Minibinder variants against a RelE/ParE family toxin

The target was a type II toxin-antitoxin system RelE/ParE family toxin.

Target sequence: MKPITFVGDSLDRLREFPEDARASAGHQPHQVQQGRLPDDWKPMTTIGQGVCEIRVREESGAFRVIYLATLPDAVLVLHAFRKKTQKTPQRDIDLARHRLSLWRS

Starting minibinder: NAKEEYRKYSPQEKLNALEGHLNIFIAIMKLFGAITEEDAKEIVSLWEEYKKTGDFKKFLRKLKKNFPNLYKAYMRILKQ

In silico complex, binder last:
């Protein structure tokens, strides 16, 4: 299975979400975790062909991962962020687009 | 729209996308403790078997049986 490449600080952003969720939810005995599963997906063609956004719901809210899945030899993770509203903020779209353009240059 | 974009993919790009979506799901679920490393290895094994045999229906059937929550999420992508 092809590897995942994390562009910019996207890995750091992604790793923060489980830690934030644990702090917000408090203690859970016996490590019983609710499934934190991708629960929404959409194309993000304004960023580039083949770019997608996936949402993961958790108790404290939702976070999004913007990634490019169509490359033959890697998946690129362009950005990960916590979303407070239904609409993806323009700043997060712009960052992902910028990272993709730099990666292709 | 999403359906129109996917219709333009070559067969290889569609395969790449299917693999990429699965890979992201595995990574997220591991990170949040929703699956173990052993679970992740089993899912990868199912995918590699599909790549060898070409039997996607068998892959989906096994995914549904053994990882029903992942299957549900994955099917949302496939039905776009």

All structures and binding changes described here were computed predictions, not measurements.

The first mutant carried Y9->F/V44->T. The binder's loop residue Y9 lay against target G50 and T70, and its V44, in helix 3, against target M1. The pair seemed to do nothing to predicted binding, and the starting design was kept. F9 met target Q49 and T70 while T44 still touched target M1, suggesting that both were adequate substitutes.

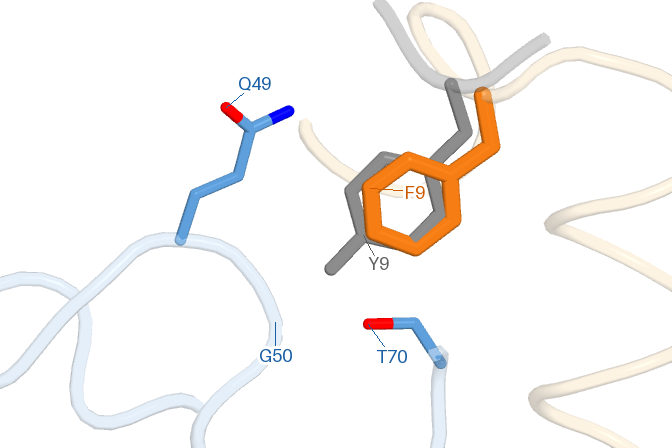
Y9->F near target Q49, G50 and T70, with the old side chain gray, the new one orange and target residues blue. Dashes in these pictures mark polar contacts in a single prediction; the text goes by what most predictions agree on, which may be fewer bonds.

In G20->D/Q80->V, the helix 2 glycine had grazed target K2, A69 and V75, and the terminal glutamine had rested on target W41. This binder was predicted to engage far less tightly than the start. V80 kept its partner and D20 formed a salt bridge with target K2, but binder N16 lost its backbone hydrogen bond to that lysine. Crowding a carboxylate against nonpolar residues may have cost more than the bridge returned.

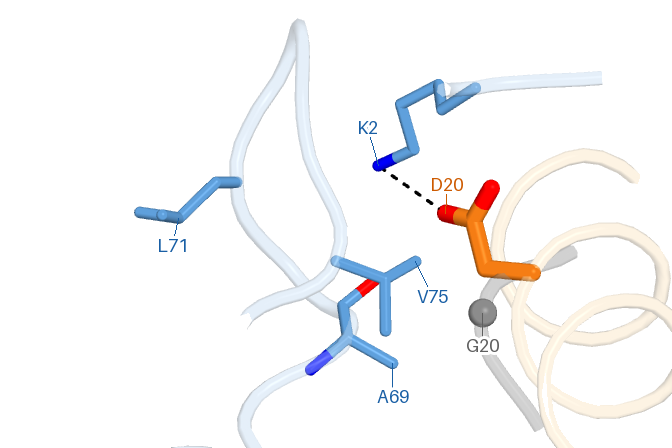
G20->D beside target K2, A69, L71 and V75.

I24->Q/I28->Y replaced two helix 2 isoleucines, the first touching target Y67 and V75, the second target V56. Modelled binding appeared severely compromised. The mutant could not be placed reliably, so there were no contacts to interpret, though polarity and bulk plausibly suited this hydrophobic surface poorly.

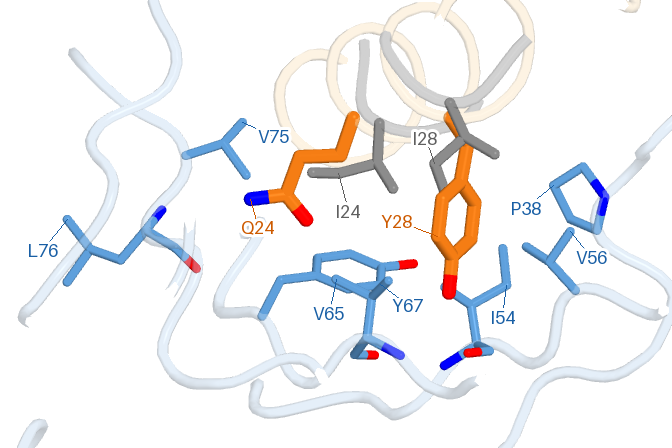
I24->Q/I28->Y laid onto the starting pose, near target V56, Y67 and V75.

Next came F32->Y/W47->G. Binder F32, in helix 2, sat among target F17, P18, R36 and F63, while W47 in helix 3 covered target M1. The changes weakened predicted binding. Y32 traded target F17 and P18 for A21 and V56, and G47 made no lasting contact. Either the added hydroxyl or the missing indole could have been responsible.

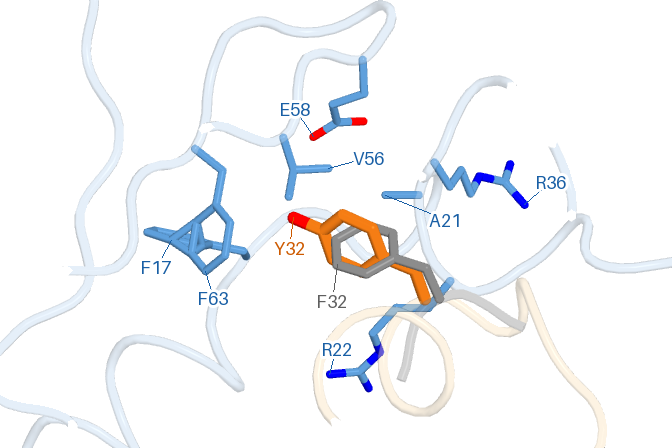
F32->Y among target F17, A21, R36, V56 and F63.

Y9->H/H21->L altered the loop tyrosine beside target G50 and T70, and a helix 2 histidine that leaned on target W41 and Y67, hydrogen bonding to the latter. The computed hold became much looser than the start's. H9 gained a hydrogen bond to target Q49, but L21 only brushed target I54 and Y67. Losing the histidine's ring and polar bond was the likelier cause.

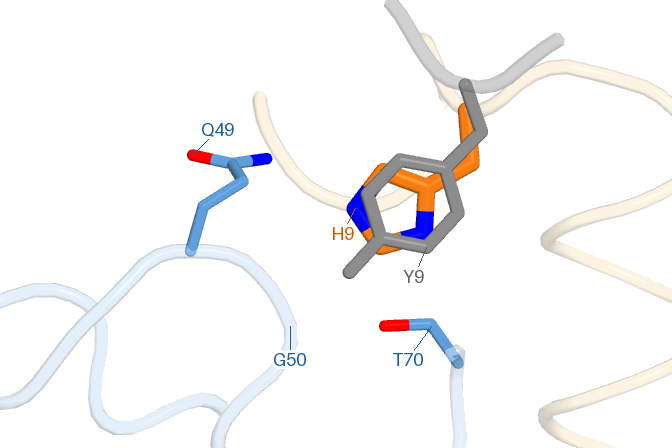
Y9->H beside target Q49, G50 and T70.

H21->F/M29->R took the same histidine away from target W41 and Y67, and a helix 2 methionine from target L37. Binding was expected to weaken greatly. F21 reached target W41 and I54 without the hydrogen bond, R29 hardly met target E58, and the binder shifted. An aromatic ring alone may not have sufficed at position 21, although the arginine confounded that reading.

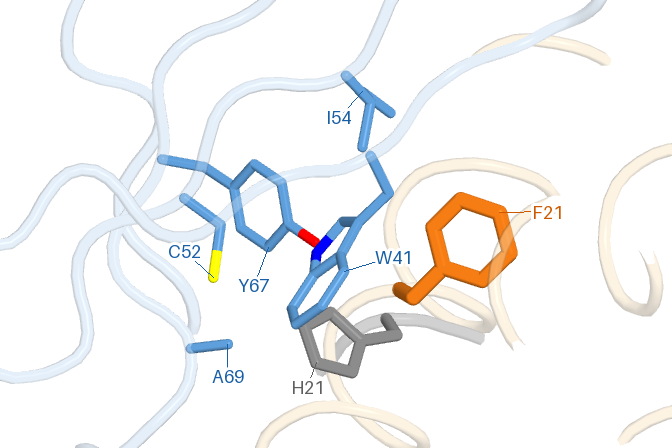
H21->F among target W41, I54, Y67 and A69.

In E19->W/F32->Q, the helix 2 glutamate had lain along target M1 and K2, and the phenylalanine against target F17, P18, R36 and F63. The pair seemed to hurt predicted binding. W19 kept the same neighbors, whereas Q32 only skimmed the surface, probably because a flexible amide could not reproduce the ring's packing.

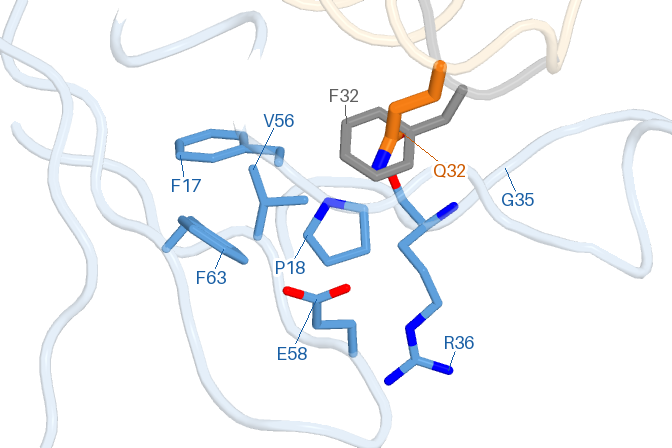
F32->Q near target F17, P18, R36 and F63.

Y9->M/A27->L changed the tyrosine on target G50 and T70 and a helix 2 alanine that scarcely reached target I4. This binder was modelled to engage more tightly than the start and became the best design so far, so both changes were carried forward. L27 nestled against target I4, F6 and L14, while M9 only grazed target T70. Filling hydrophobic space at position 27 was the plausible gain, though neither change was tested alone.

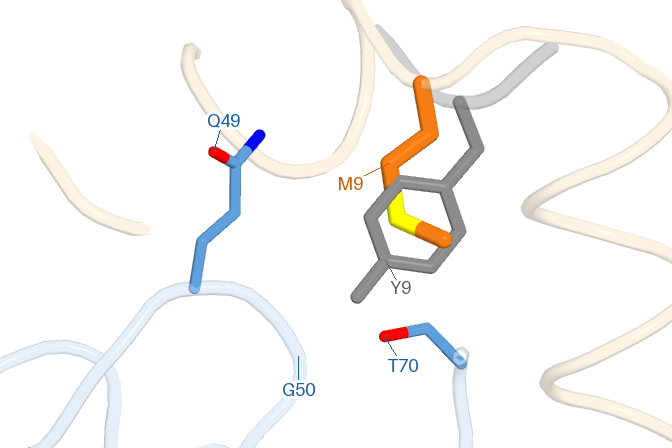
Y9->M beside target Q49, G50 and T70.

On that background came E5->T/F32->D. Binder E5, in helix 1, lightly touched target T45 and Q49, and binder F32 now contacted target F17, R36, V56 and F63. The changes appeared to compromise computed binding. T5 remained peripheral, and D32 formed a salt bridge with target R36 but gave up V56 and F63. An ion pair apparently did not repay the lost hydrophobic packing.

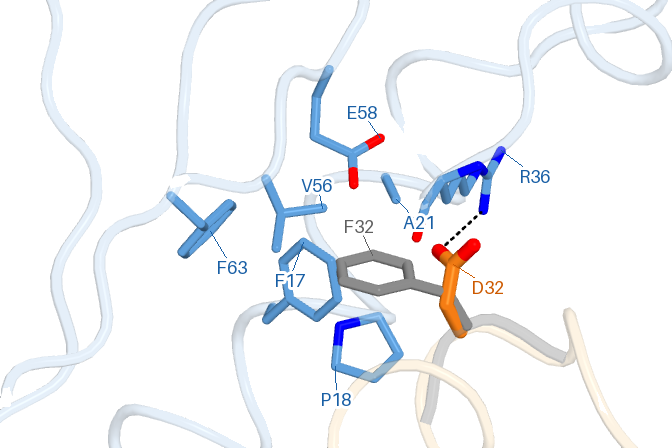
F32->D among target F17, R36, V56 and F63.

I28->L/R76->H replaced the isoleucine now against target P38 and I54, and a helix 5 arginine hydrogen bonded to the backbone of target D39. It had essentially no effect on predicted binding and was not retained. L28 settled on target I54 and V65, while H76 found no stable partner. Leucine thus seemed acceptable, and the arginine's bond dispensable.

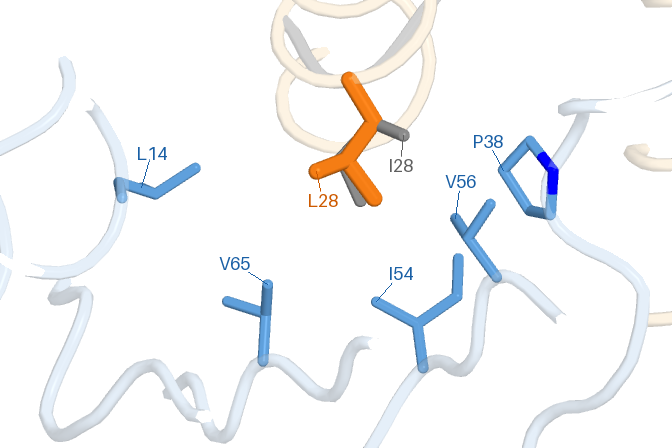
I28->L near target P38, I54, V56 and V65.

M29->I/N69->I changed residues in helices 2 and 5 that both touched target L37. The modelled hold stayed about as it was, and the best design so far stood. Both isoleucines still met that leucine, so extra hydrophobic character there seemed to offer little.

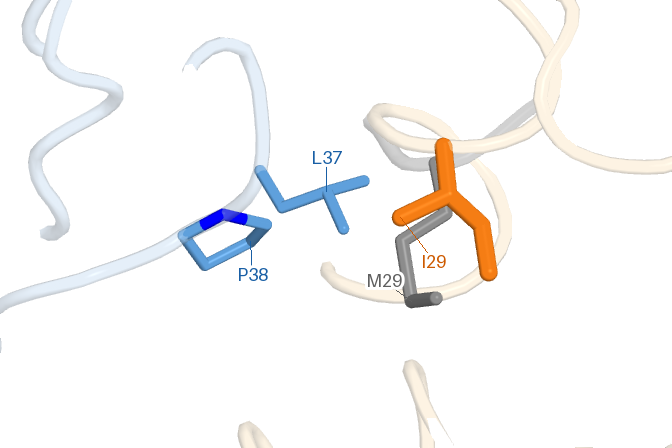
M29->I beside target L37 and P38.

N23->A/F25->L fell within helix 2. The asparagine had contacted target M1 and I4 and hydrogen bonded to the backbone of K2, and the phenylalanine had covered target P38 and I54. Binding was expected to strengthen, and this became the best design so far. Both smaller residues kept their packing partners, though the asparagine's bond was gone, and binder E5 gained hydrogen bonds to target T45 and Q49. Together the changes perhaps let the binder seat more comfortably.

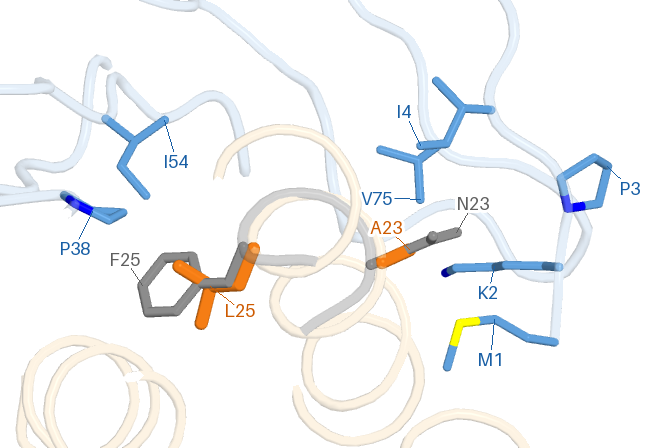
N23->A/F25->L with target M1, K2, I4, P38 and I54.

With those retained, A34->R/Q80->M altered a loop alanine just within reach of target R36 and L37, and the glutamine on target W41. The pair seemed to hurt predicted affinity. R34 hydrogen bonded to the backbone of target Q33 and Q34, and M80 stayed on target W41. However, binder K3 and E5 lost contacts in helix 1, which may have outweighed the new bonds.

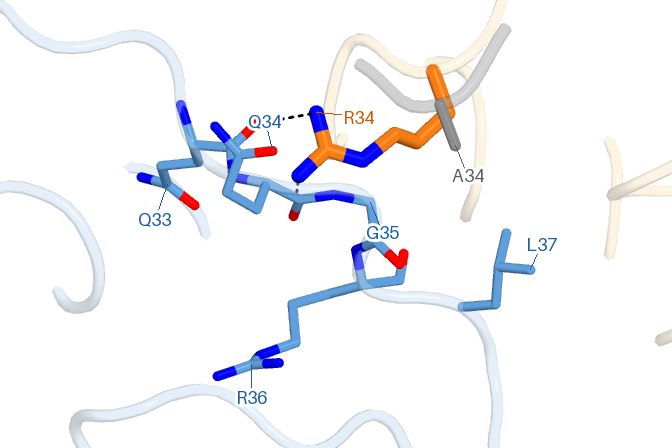
A34->R near target Q33, Q34, R36 and L37.

I24->E/I28->M replaced the isoleucine on target Y67 and V75 and the one now on target I54 and V65. Predicted engagement was far weaker than for the best design so far. No trustworthy pose emerged, leaving the cost of burying a charge at position 24 as a reasonable guess.

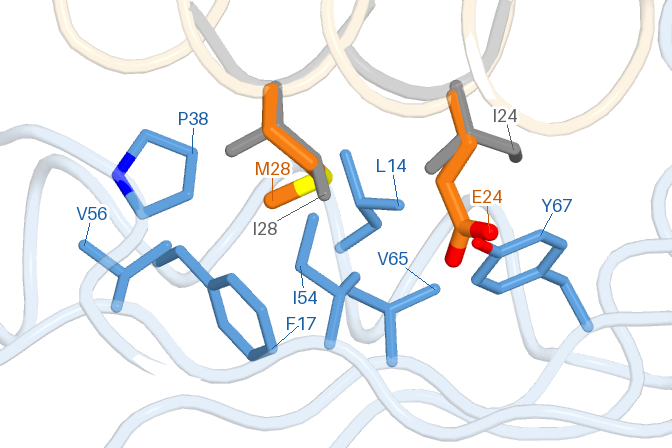
I24->E/I28->M laid onto the earlier design's pose, near target I54, V65, Y67 and V75.

I24->K/Q80->V changed the isoleucine against target Y67 and V75 and the glutamine against target W41. Computed binding appeared badly compromised. V80 held its contact, but K24 retained only target Y67 and the binder moved. With the glutamine and glutamate mutants, this suggested that the site disfavored polar side chains of any charge.

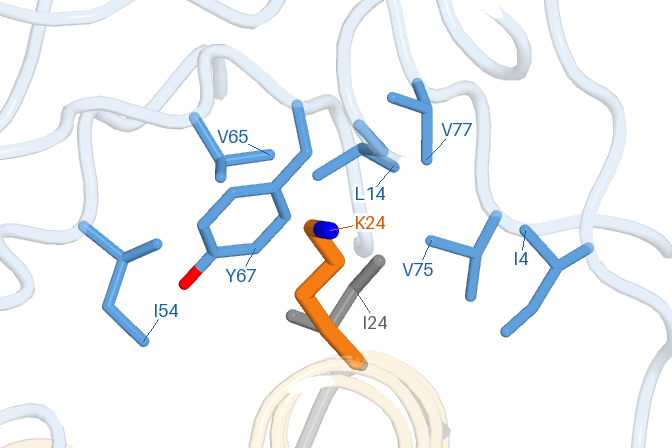
I24->K among target I54, V65, Y67 and V75.

In I28->K/F32->G, the isoleucine had rested on target I54 and V65, and the phenylalanine on target F17, R36, V56 and F63. The changes greatly weakened predicted binding. In a displaced pose, K28 formed a salt bridge with target D39, and G32 merely skirted target R22 and A23. The helix had probably lost two hydrophobic anchors at once.

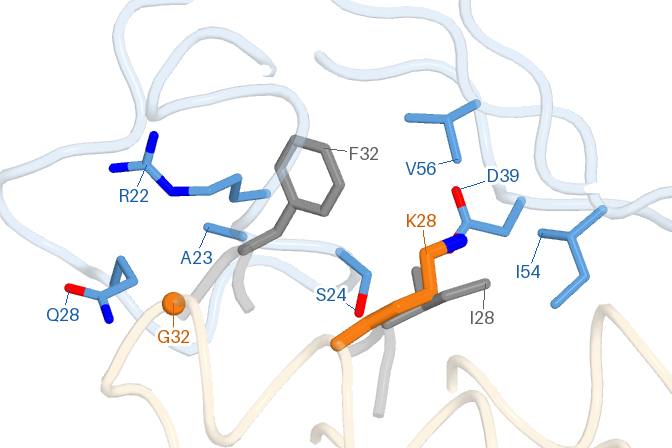
I28->K/F32->G with target R22, A23, D39 and I54.

H21->I/L25->V exchanged the histidine touching target W41, Y67 and A69, and the leucine on target P38 and I54. It left the modelled hold far looser. I21 made only glancing contacts and no hydrogen bond, and V25 no longer reached the target consistently. These beta-branched residues likely lacked the necessary shape and reach.

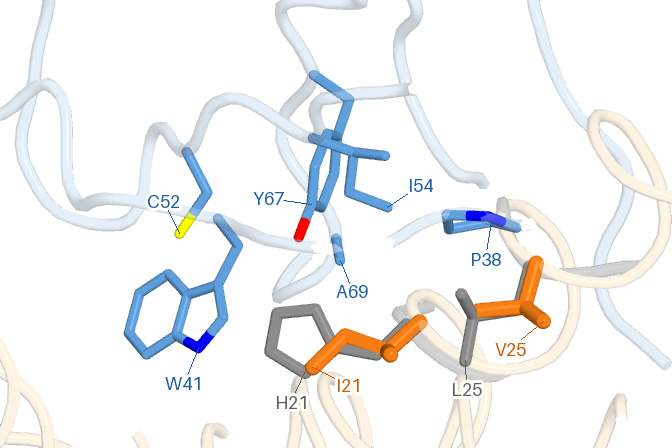
H21->I/L25->V near target P38, W41, I54 and Y67.

S10->T/I24->F paired a loop serine lacking any regular target contact with the isoleucine on target Y67 and V75. Binding was expected to weaken. T10 remained uninvolved, while F24 added target I54, V65 and V77 to its neighbors. Binder helix 1 lost contacts with target P43 and T45, so the larger ring may have disturbed the seating.

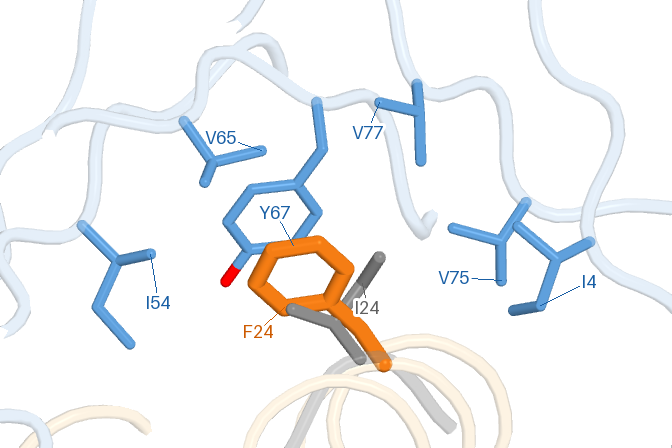
I24->F among target I54, V65, Y67, V75 and V77.

The best design overall carried Y9->M/N23->A/F25->L/A27->L and was predicted to bind far better than the start, with a confidently modelled interface.

Final sequence: NAKEEYRKMSPQEKLNALEGHLAILILIMKLFGAITEEDAKEIVSLWEEYKKTGDFKKFLRKLKKNFPNLYKAYMRILKQ

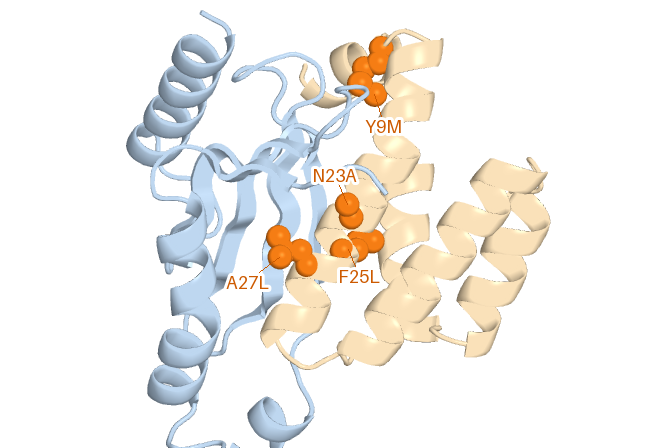
The final complex, with the target pale blue, the binder pale orange and side chains differing from the start as orange spheres.

The predictions favored an interface carried by binder helix 2, although paired changes made each position's role an inference. They preferred histidine at 21, packed against target W41 and hydrogen bonded to Y67, and isoleucine at 24 against target Y67 and V75. Leucine suited 25, over target P38 and I54, and also 27, against target I4 and F6. Position 28 accepted isoleucine or leucine, and 32 did best with phenylalanine beside target F17 and F63. Small residues suited 20 and 23, while binder positions 9, 29, 44, 69 and 76 tolerated at least some change.

The predictions argued against aspartate at 20, hydrophobic replacements for the histidine at 21, polar or oversized residues at 24, and giving up the phenylalanine at 32. Mutants that gained a salt bridge at 20, 28 or 32 all fared worse, so well-fitted hydrophobic packing appeared to matter more here than added ion pairs.